The starting design was a 120-residue nanobody set against a bacterial phage tail assembly protein. Its CDR2 and nearby framework lay across the target's strands, while CDR3 followed a target loop and reached in beside the helices. Structures and binding changes alike were computed, not measured in the lab.

Target: MSVSIKKQNDDVFEVTVADSITTIHEVTVTNQRLSDLTDNNVTKIQLLEFSFRFLLQREPNTSILSSFDINVISKYFSNYKDEVRRWCDEG

Starting nanobody: EVQLLESGGGEVQPGGSLRLSCAASGFTVSDSNMSWYRQAPGKQREWVSVIFKSGRTYYAESVKGRFTISRDNAKNTLYLQMSSLRAEDTAVYYCAKEEKESEFRGTMYWGQGTLVTVKP

Structure prediction before any mutation:
Amino acid sequence: MSVSIKKQNDDVFEVTVADSITTIHEVTVTNQRLSDLTDNNVTKIQLLEFSFRFLLQREPNTSILSSFDINVISKYFSNYKDEVRRWCDEG
Amino acid sequence: EVQLLESGGGEVQPGGSLRLSCAASGFTVSDSNMSWYRQAPGKQREWVSVIFKSGRTYYAESVKGRFTISRDNAKNTLYLQMSSLRAEDTAVYYCAKEEKESEFRGTMYWGQGTLVTVKP
């Protein structure tokens, strides 16, 4: 399984998850979302890499919606924000 | 009831072209993220292309520059225009619709497929 991320514009990213079935996810990450989650200590791409590692430990890629805003993750995983903060503090 | 009916498959020579169609019913094609996948004999199903509701498109590296995904909202139909076909493109091609279950979760609804054979 591999994850690759390409920027489409300032806020929208193409995330490709290559597994037994490849899925493509358009994920929206605004500057406000990045600031709220990380205090701007990491890039949007770094945040997405972490976020998909987090998600794929918990969900198969085939169950993840193909288009969503990054803020949706915390609605479904209550520890997501704390894990992001911890990860940011490690770096 | 959601239905996806692929057509347009057939036998073609290397370097040839085909256009696949996926007639959709039970939903509006422009309201969903729509994809093409393919499965060669003895292989896993492989992603080919996607068109998002926004109109943005993405392609597998193996088909970039040769295949074009599009939709015709008036006919409620998804297309895959294939050109410069190669033996490696031989497969059953599946149309797929994303079924949204929540803001985060979705699943795929699949058509029955149409066979494309590129003669050696």

Numbered sequentially rather than by an antibody scheme, the binder's Trp47, Val50, Phe52 and Tyr58 gathered around target Ile24. In CDR3, Phe104 sat in a largely hydrophobic pocket, flanked by salt bridges from binder Glu103 and Arg105.

The first mutant put methionine in place of Ser102, which rested against target Tyr76. Versus the baseline, the best design so far, it was predicted to be a far weaker binder. No reliable pose emerged, so it is only a guess that a long, greasy side chain suited this spot poorly.

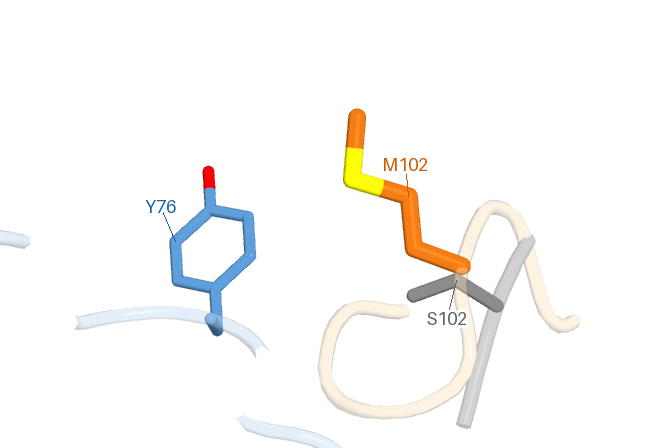
Methionine in place of Ser102 near target Tyr76, with the old side chain gray, the new one orange and the target blue. Here and below, any dashes link polar atoms that lie close in one sampled model; the text counts only contacts that most of the models share.

Next came proline in place of Glu103, which touched target Val72 and formed a salt bridge with Lys75. In silico, affinity fell sharply, and the complex could not be placed with confidence. Losing the charge, stiffening the loop, or both could have been responsible.

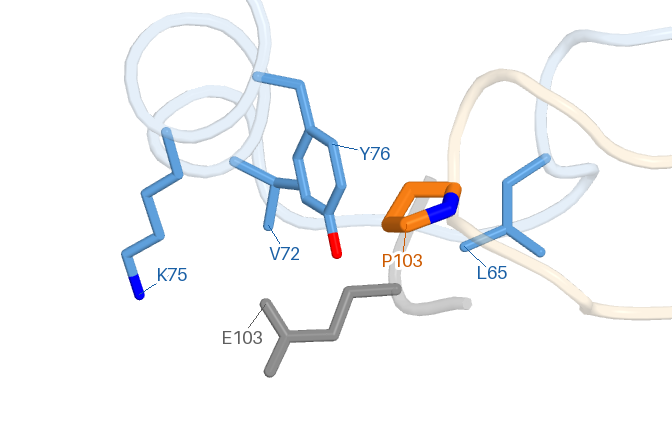
Proline in place of Glu103, beside target Val72, Lys75 and Tyr76.

A double mutant had arginine in place of Phe52, which contacted target Ile24, Glu26, Ser66 and Ser67, and glycine in place of Arg105, the partner of target Glu59. The pair made the modelled binder far less sticky. Its pose was uncertain, and neither change could be blamed alone.

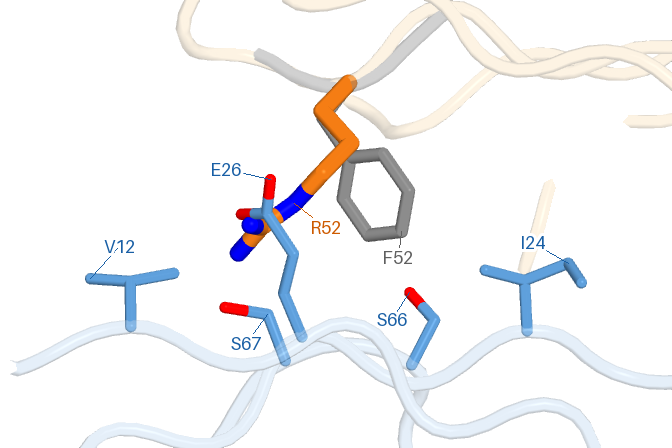
Arginine in place of Phe52, laid onto the earlier pose near target Ile24 and Glu26.

Glutamine in place of Arg56 removed a salt bridge to target Glu26. The prediction was an about equally good binder, and the baseline stayed. Glutamine only grazed target Gln8 and Glu26, suggesting that the bridge had contributed little.

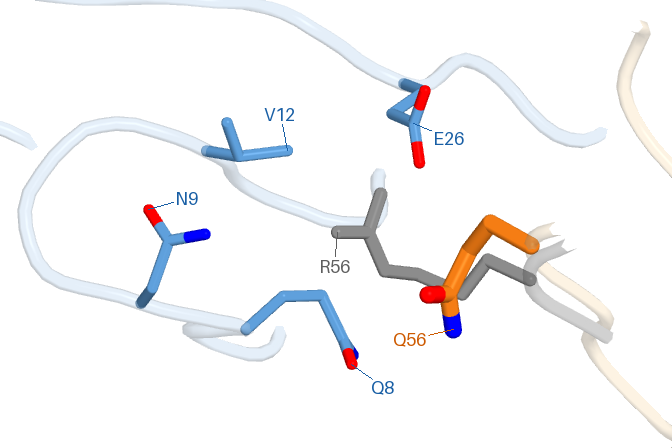
Glutamine in place of Arg56, near target Gln8 and Glu26.

Tryptophan in place of Phe104 altered the residue nestled among target Leu55, Glu59, Ile64, Phe68, Val72, Tyr76 and Phe77. Computed affinity declined steeply. Tryptophan kept a backbone hydrogen bond to target Leu65 but lost Phe68 and Val72, perhaps because its larger ring could not settle as deeply.

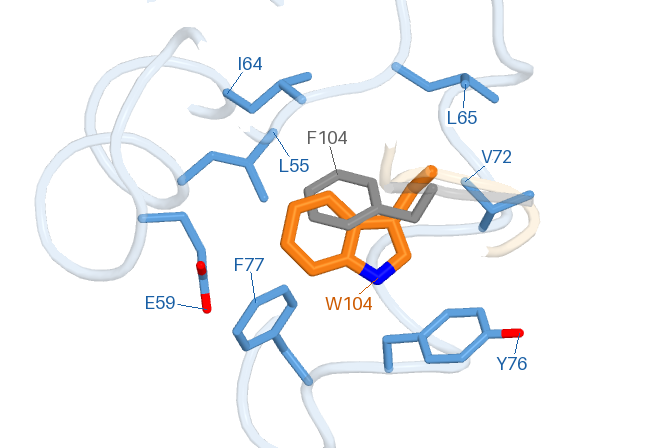
Tryptophan in place of Phe104, among target Leu55, Ile64, Tyr76 and Phe77.

Another mutant combined tyrosine in place of Asn33, leucine in place of Glu98 and valine in place of Ser102. Asn33 and Glu98 had hydrogen-bonded to target Ser66, while Ser102 touched target Tyr76. The trio left the binder much less sticky in the prediction. Without a trustworthy pose, the cause remained unclear.

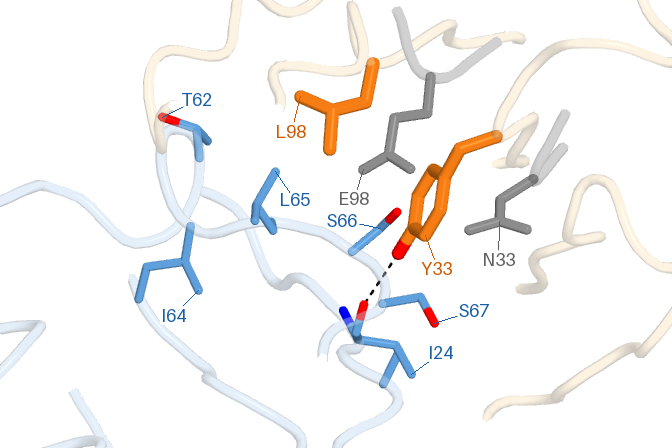
Leucine in place of Glu98 and tyrosine in place of Asn33, near target Leu65, Ser66 and Ser67.

Leucine in place of Phe104 revisited the pocket lined by target Leu55, Phe68, Val72 and their neighbors. Versus the baseline, this was predicted to be the stronger binder, and it was carried forward. Leucine kept the backbone bond to target Leu65 and contacts with Phe68, Val72, Tyr76 and Phe77, while binder Glu103 gained a backbone hydrogen bond to target Tyr76. Fit apparently mattered more than bulk, since leucine held the contacts tryptophan had lost.

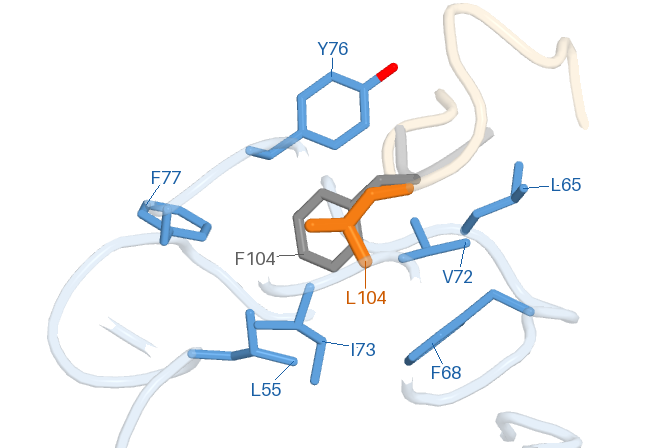
Leucine in place of Phe104, among target Phe68, Val72, Tyr76 and Phe77.

Leucine in place of Glu98 was then paired with asparagine in place of Ser102. The glutamate had touched target Leu65 and bonded to Ser66, and the serine had met target Tyr76. In silico, affinity improved, and both changes joined the baseline. Leu98 merely leaned on target Ser66, and Asn102 had no steady partner. Elsewhere, binder Asn33 gained a bond to target Ser67, while binder Glu61 lost its bridge to target Lys6. These mixed shifts did not clearly explain the gain.

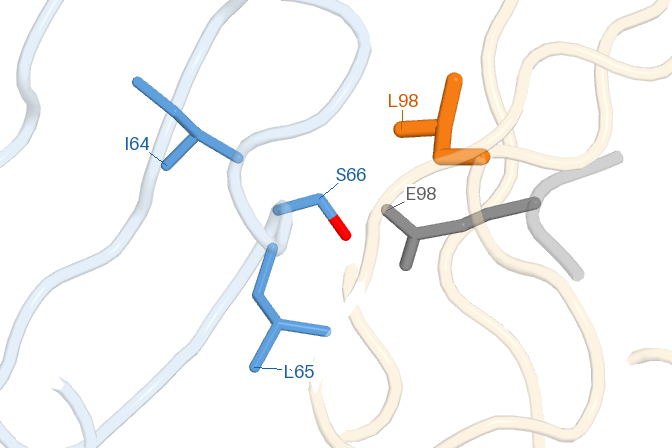
Leucine in place of Glu98, beside target Ile64, Leu65 and Ser66.

Arginine in place of Gly106 added a side chain where there had been only a backbone bond to target Ser63. It rendered the modelled binder far less sticky. Yet arginine kept that bond and added others to the backbone of target Ile24 and Ile64, so the contacts did not account for the loss.

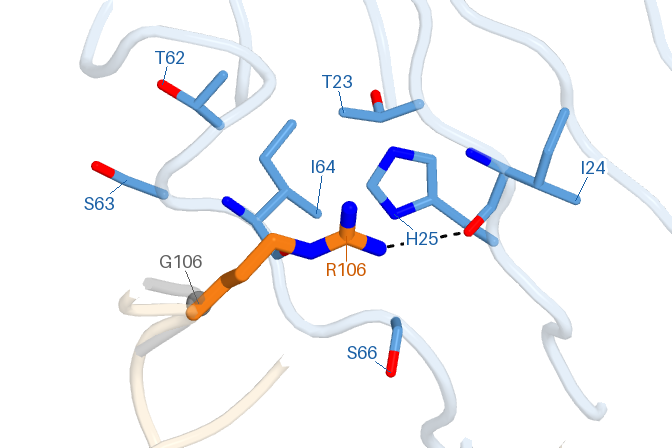
Arginine in place of Gly106, near target Ile24, Ser63 and Ile64.

Tyrosine in place of Phe52 came with serine in place of Arg56. The phenylalanine had spanned target Ile24, Glu26, Ser66 and Ser67, and the arginine had met target Val12 and Glu26. This mutant was expected to be a much weaker binder than the baseline. No dependable pose was found, though the earlier tolerance of glutamine at 56 cast some suspicion on the tyrosine.

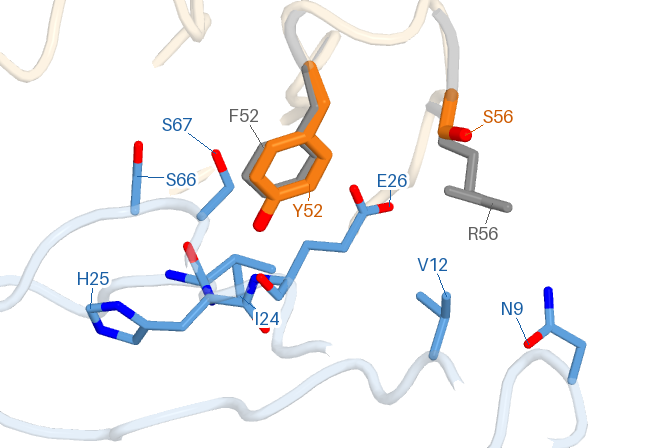
Tyrosine in place of Phe52 and serine in place of Arg56, laid onto the earlier pose near target Val12, Ile24 and Glu26.

The next mutant carried threonine in place of Asn33, serine in place of Lys53 and glutamine in place of Tyr58. Asn33 had bonded to target Ser66 and Ser67, Lys53 had brushed the latter, and Tyr58 had touched target Gln8 and Glu14 while bonding to Glu26. Computed affinity dropped a long way. Thr33 still held target Ser66, Ser53 had no lasting contact, and Gln58 bonded to target Glu14. Binder Val50 and Phe52 both came away from target Ile24, a plausible cost that no single change could be assigned.

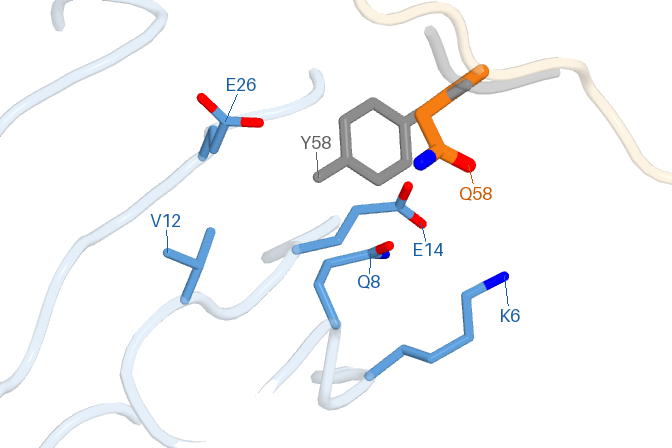
Glutamine in place of Tyr58, near target Gln8, Glu14 and Glu26.

Leucine in place of Phe52 removed the ring lying against target Ile24, Glu26, Ser66 and Ser67. The change was predicted to make the binder far less sticky, and its placement became uncertain. This baseline seemed to depend on the ring's packing.

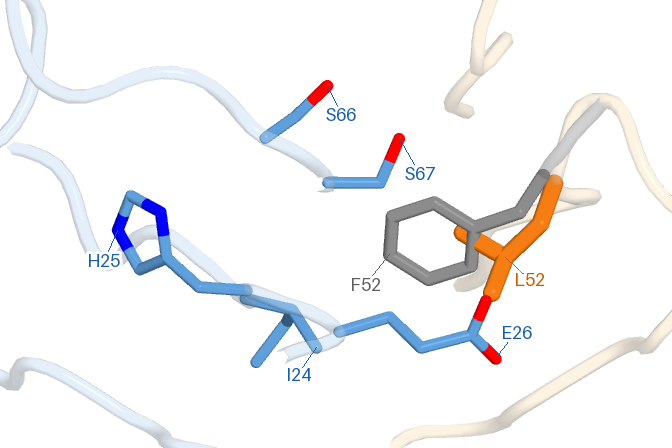
Leucine in place of Phe52, laid onto the earlier pose near target Ile24, Glu26 and Ser67.

Aspartate in place of Asn33 put a charge on the partner of target Ser66 and Ser67. The mutant was modelled as about as good a binder as the baseline, and was not kept. Aspartate still bonded to Ser66, and its similar shape probably made the swap easy.

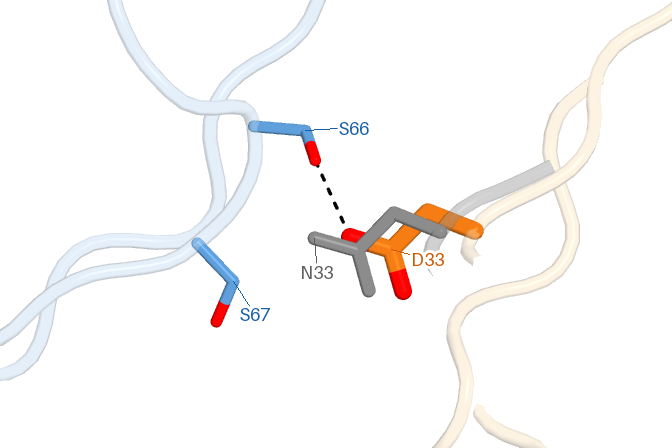
Aspartate in place of Asn33, beside target Ser66 and Ser67.

Then came phenylalanine in place of Arg56, leucine in place of Arg105 and asparagine in place of Gly106. The arginines had bridged to target Glu26 and Glu59, and the glycine had bonded to target Ser63. In silico, affinity declined heavily. Phe56 touched target Gln8, Leu105 found no steady partner, and Asn106 bonded to the backbone of target Ile64. Losing both bridges, along with Arg105's hydrogen bonds to target Ser63 and Tyr76, may have outweighed the new contacts.

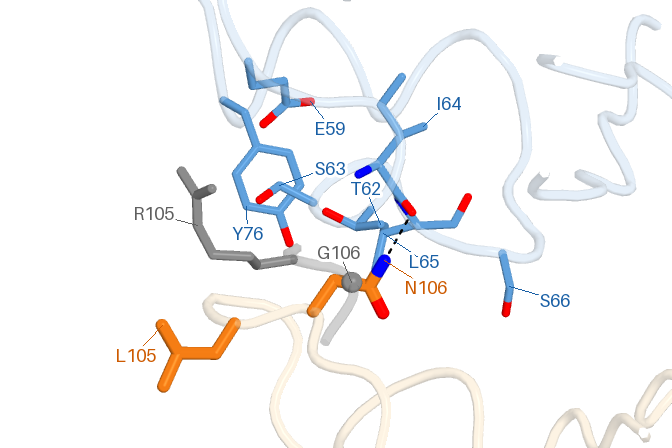
Asparagine in place of Gly106 and leucine in place of Arg105, near target Glu59, Ser63 and Ile64.

Leucine in place of Val50 enlarged a side chain resting on target Ile24. It left the modelled binder much less sticky. Leucine still reached Ile24, but binder Phe52 no longer did, which suggested crowding in an already snug cluster.

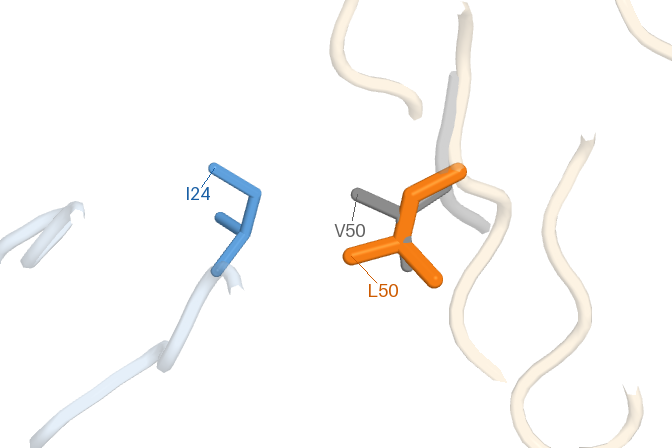
Leucine in place of Val50, against target Ile24.

Leucine in place of Phe52 was next combined with arginine in place of Gly106, altering the ring over target Ile24 and Glu26 and the backbone partner of target Ser63. Versus the baseline, the prediction was a far weaker binder, with no convincing pose. Neither change appeared to compensate for the other.

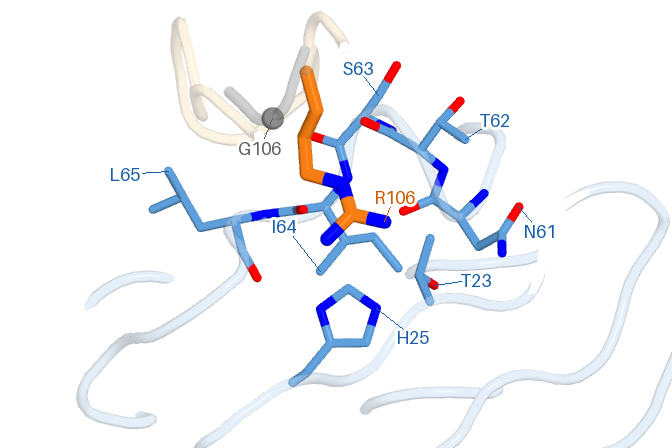
Arginine in place of Gly106, laid onto the earlier pose near target Thr62, Ser63 and Ile64.

A related mutant had leucine in place of Phe52, arginine in place of Gly106 and glutamate in place of Leu98, which had rested on target Ser66. Computed affinity improved over the baseline, and all three changes were kept. Leu52 touched target Glu26 and Ser67, and the restored Glu98 again bonded to the side chain and backbone of target Ser66. Arg106 bonded to that serine too, and to the backbone of target Thr62, Ser63 and Ile64.

Only position 98 separated this mutant from the previous one, so glutamate made the difference in this setting. Perhaps its negative charge steadied the arginine beside their shared partner, which would also fit arginine's poor showing alongside Leu98.

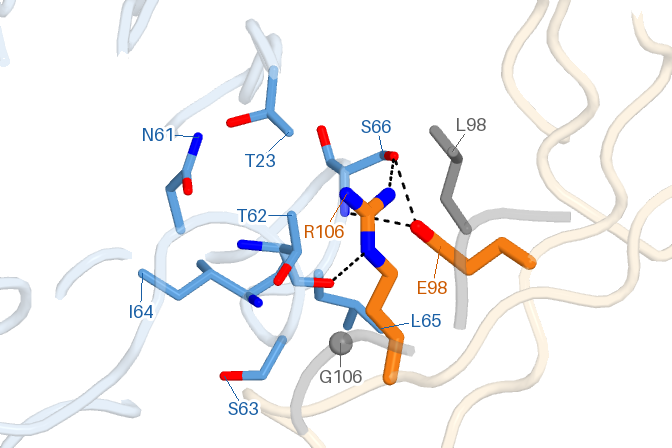
Arginine in place of Gly106 and glutamate in place of Leu98, along target Thr62, Ser63, Ile64 and Ser66.

Tryptophan in place of Glu98 arrived with valine in place of Lys100 and glutamate in place of Leu104. The old residues had engaged the target's Ser66, Leu65 and hydrophobic pocket, respectively. Together the changes made the binder far less sticky in the prediction, and no reliable pose remained. Burying a charge in the pocket was a likely problem, though it was not tested alone.

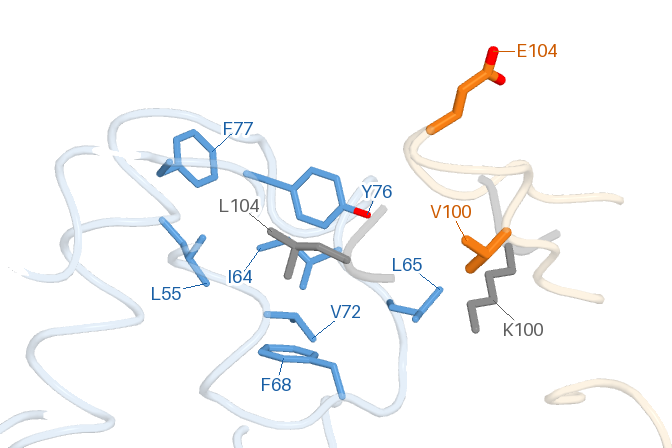
Glutamate in place of Leu104 and valine in place of Lys100, laid onto the earlier pose near target Leu65, Phe68 and Tyr76.

The best design overall had leucine in place of Phe52, asparagine in place of Ser102, leucine in place of Phe104 and arginine in place of Gly106. It was predicted to bind far better than the start, with a confidently modelled interface.

Final nanobody: EVQLLESGGGEVQPGGSLRLSCAASGFTVSDSNMSWYRQAPGKQREWVSVILKSGRTYYAESVKGRFTISRDNAKNTLYLQMSSLRAEDTAVYYCAKEEKENELRRTMYWGQGTLVTVKP

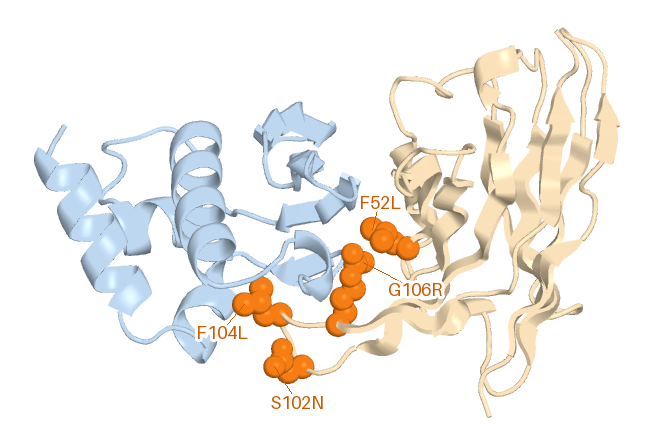
The final complex, with the target pale blue, the binder pale orange and side chains that differ from the start as orange spheres.

For this target, the predictions favored a compact hydrophobic side chain at binder position 104, facing target Phe68, Val72, Tyr76 and Phe77. On either side, they favored keeping Glu103 and Arg105 paired with target Lys75 and Glu59. The target loop around Ser66 suited hydrogen-bonding partners, with binder Arg106 favored only in the design that also had Glu98 and Leu52. Over the strands, the preference was for a small Val50 on target Ile24 and for keeping Tyr58 bonded to target Glu26, while binder positions 33 and 56 tolerated mild polar swaps.

The predictions argued against extra bulk at binder positions 50 and 104, methionine at 102, proline at 103 and, less certainly, a charge at 104 or a polar group at 52. They also favored judging changes in combination, since Leu52 and Arg106 each fared badly alone yet both belonged to the best design.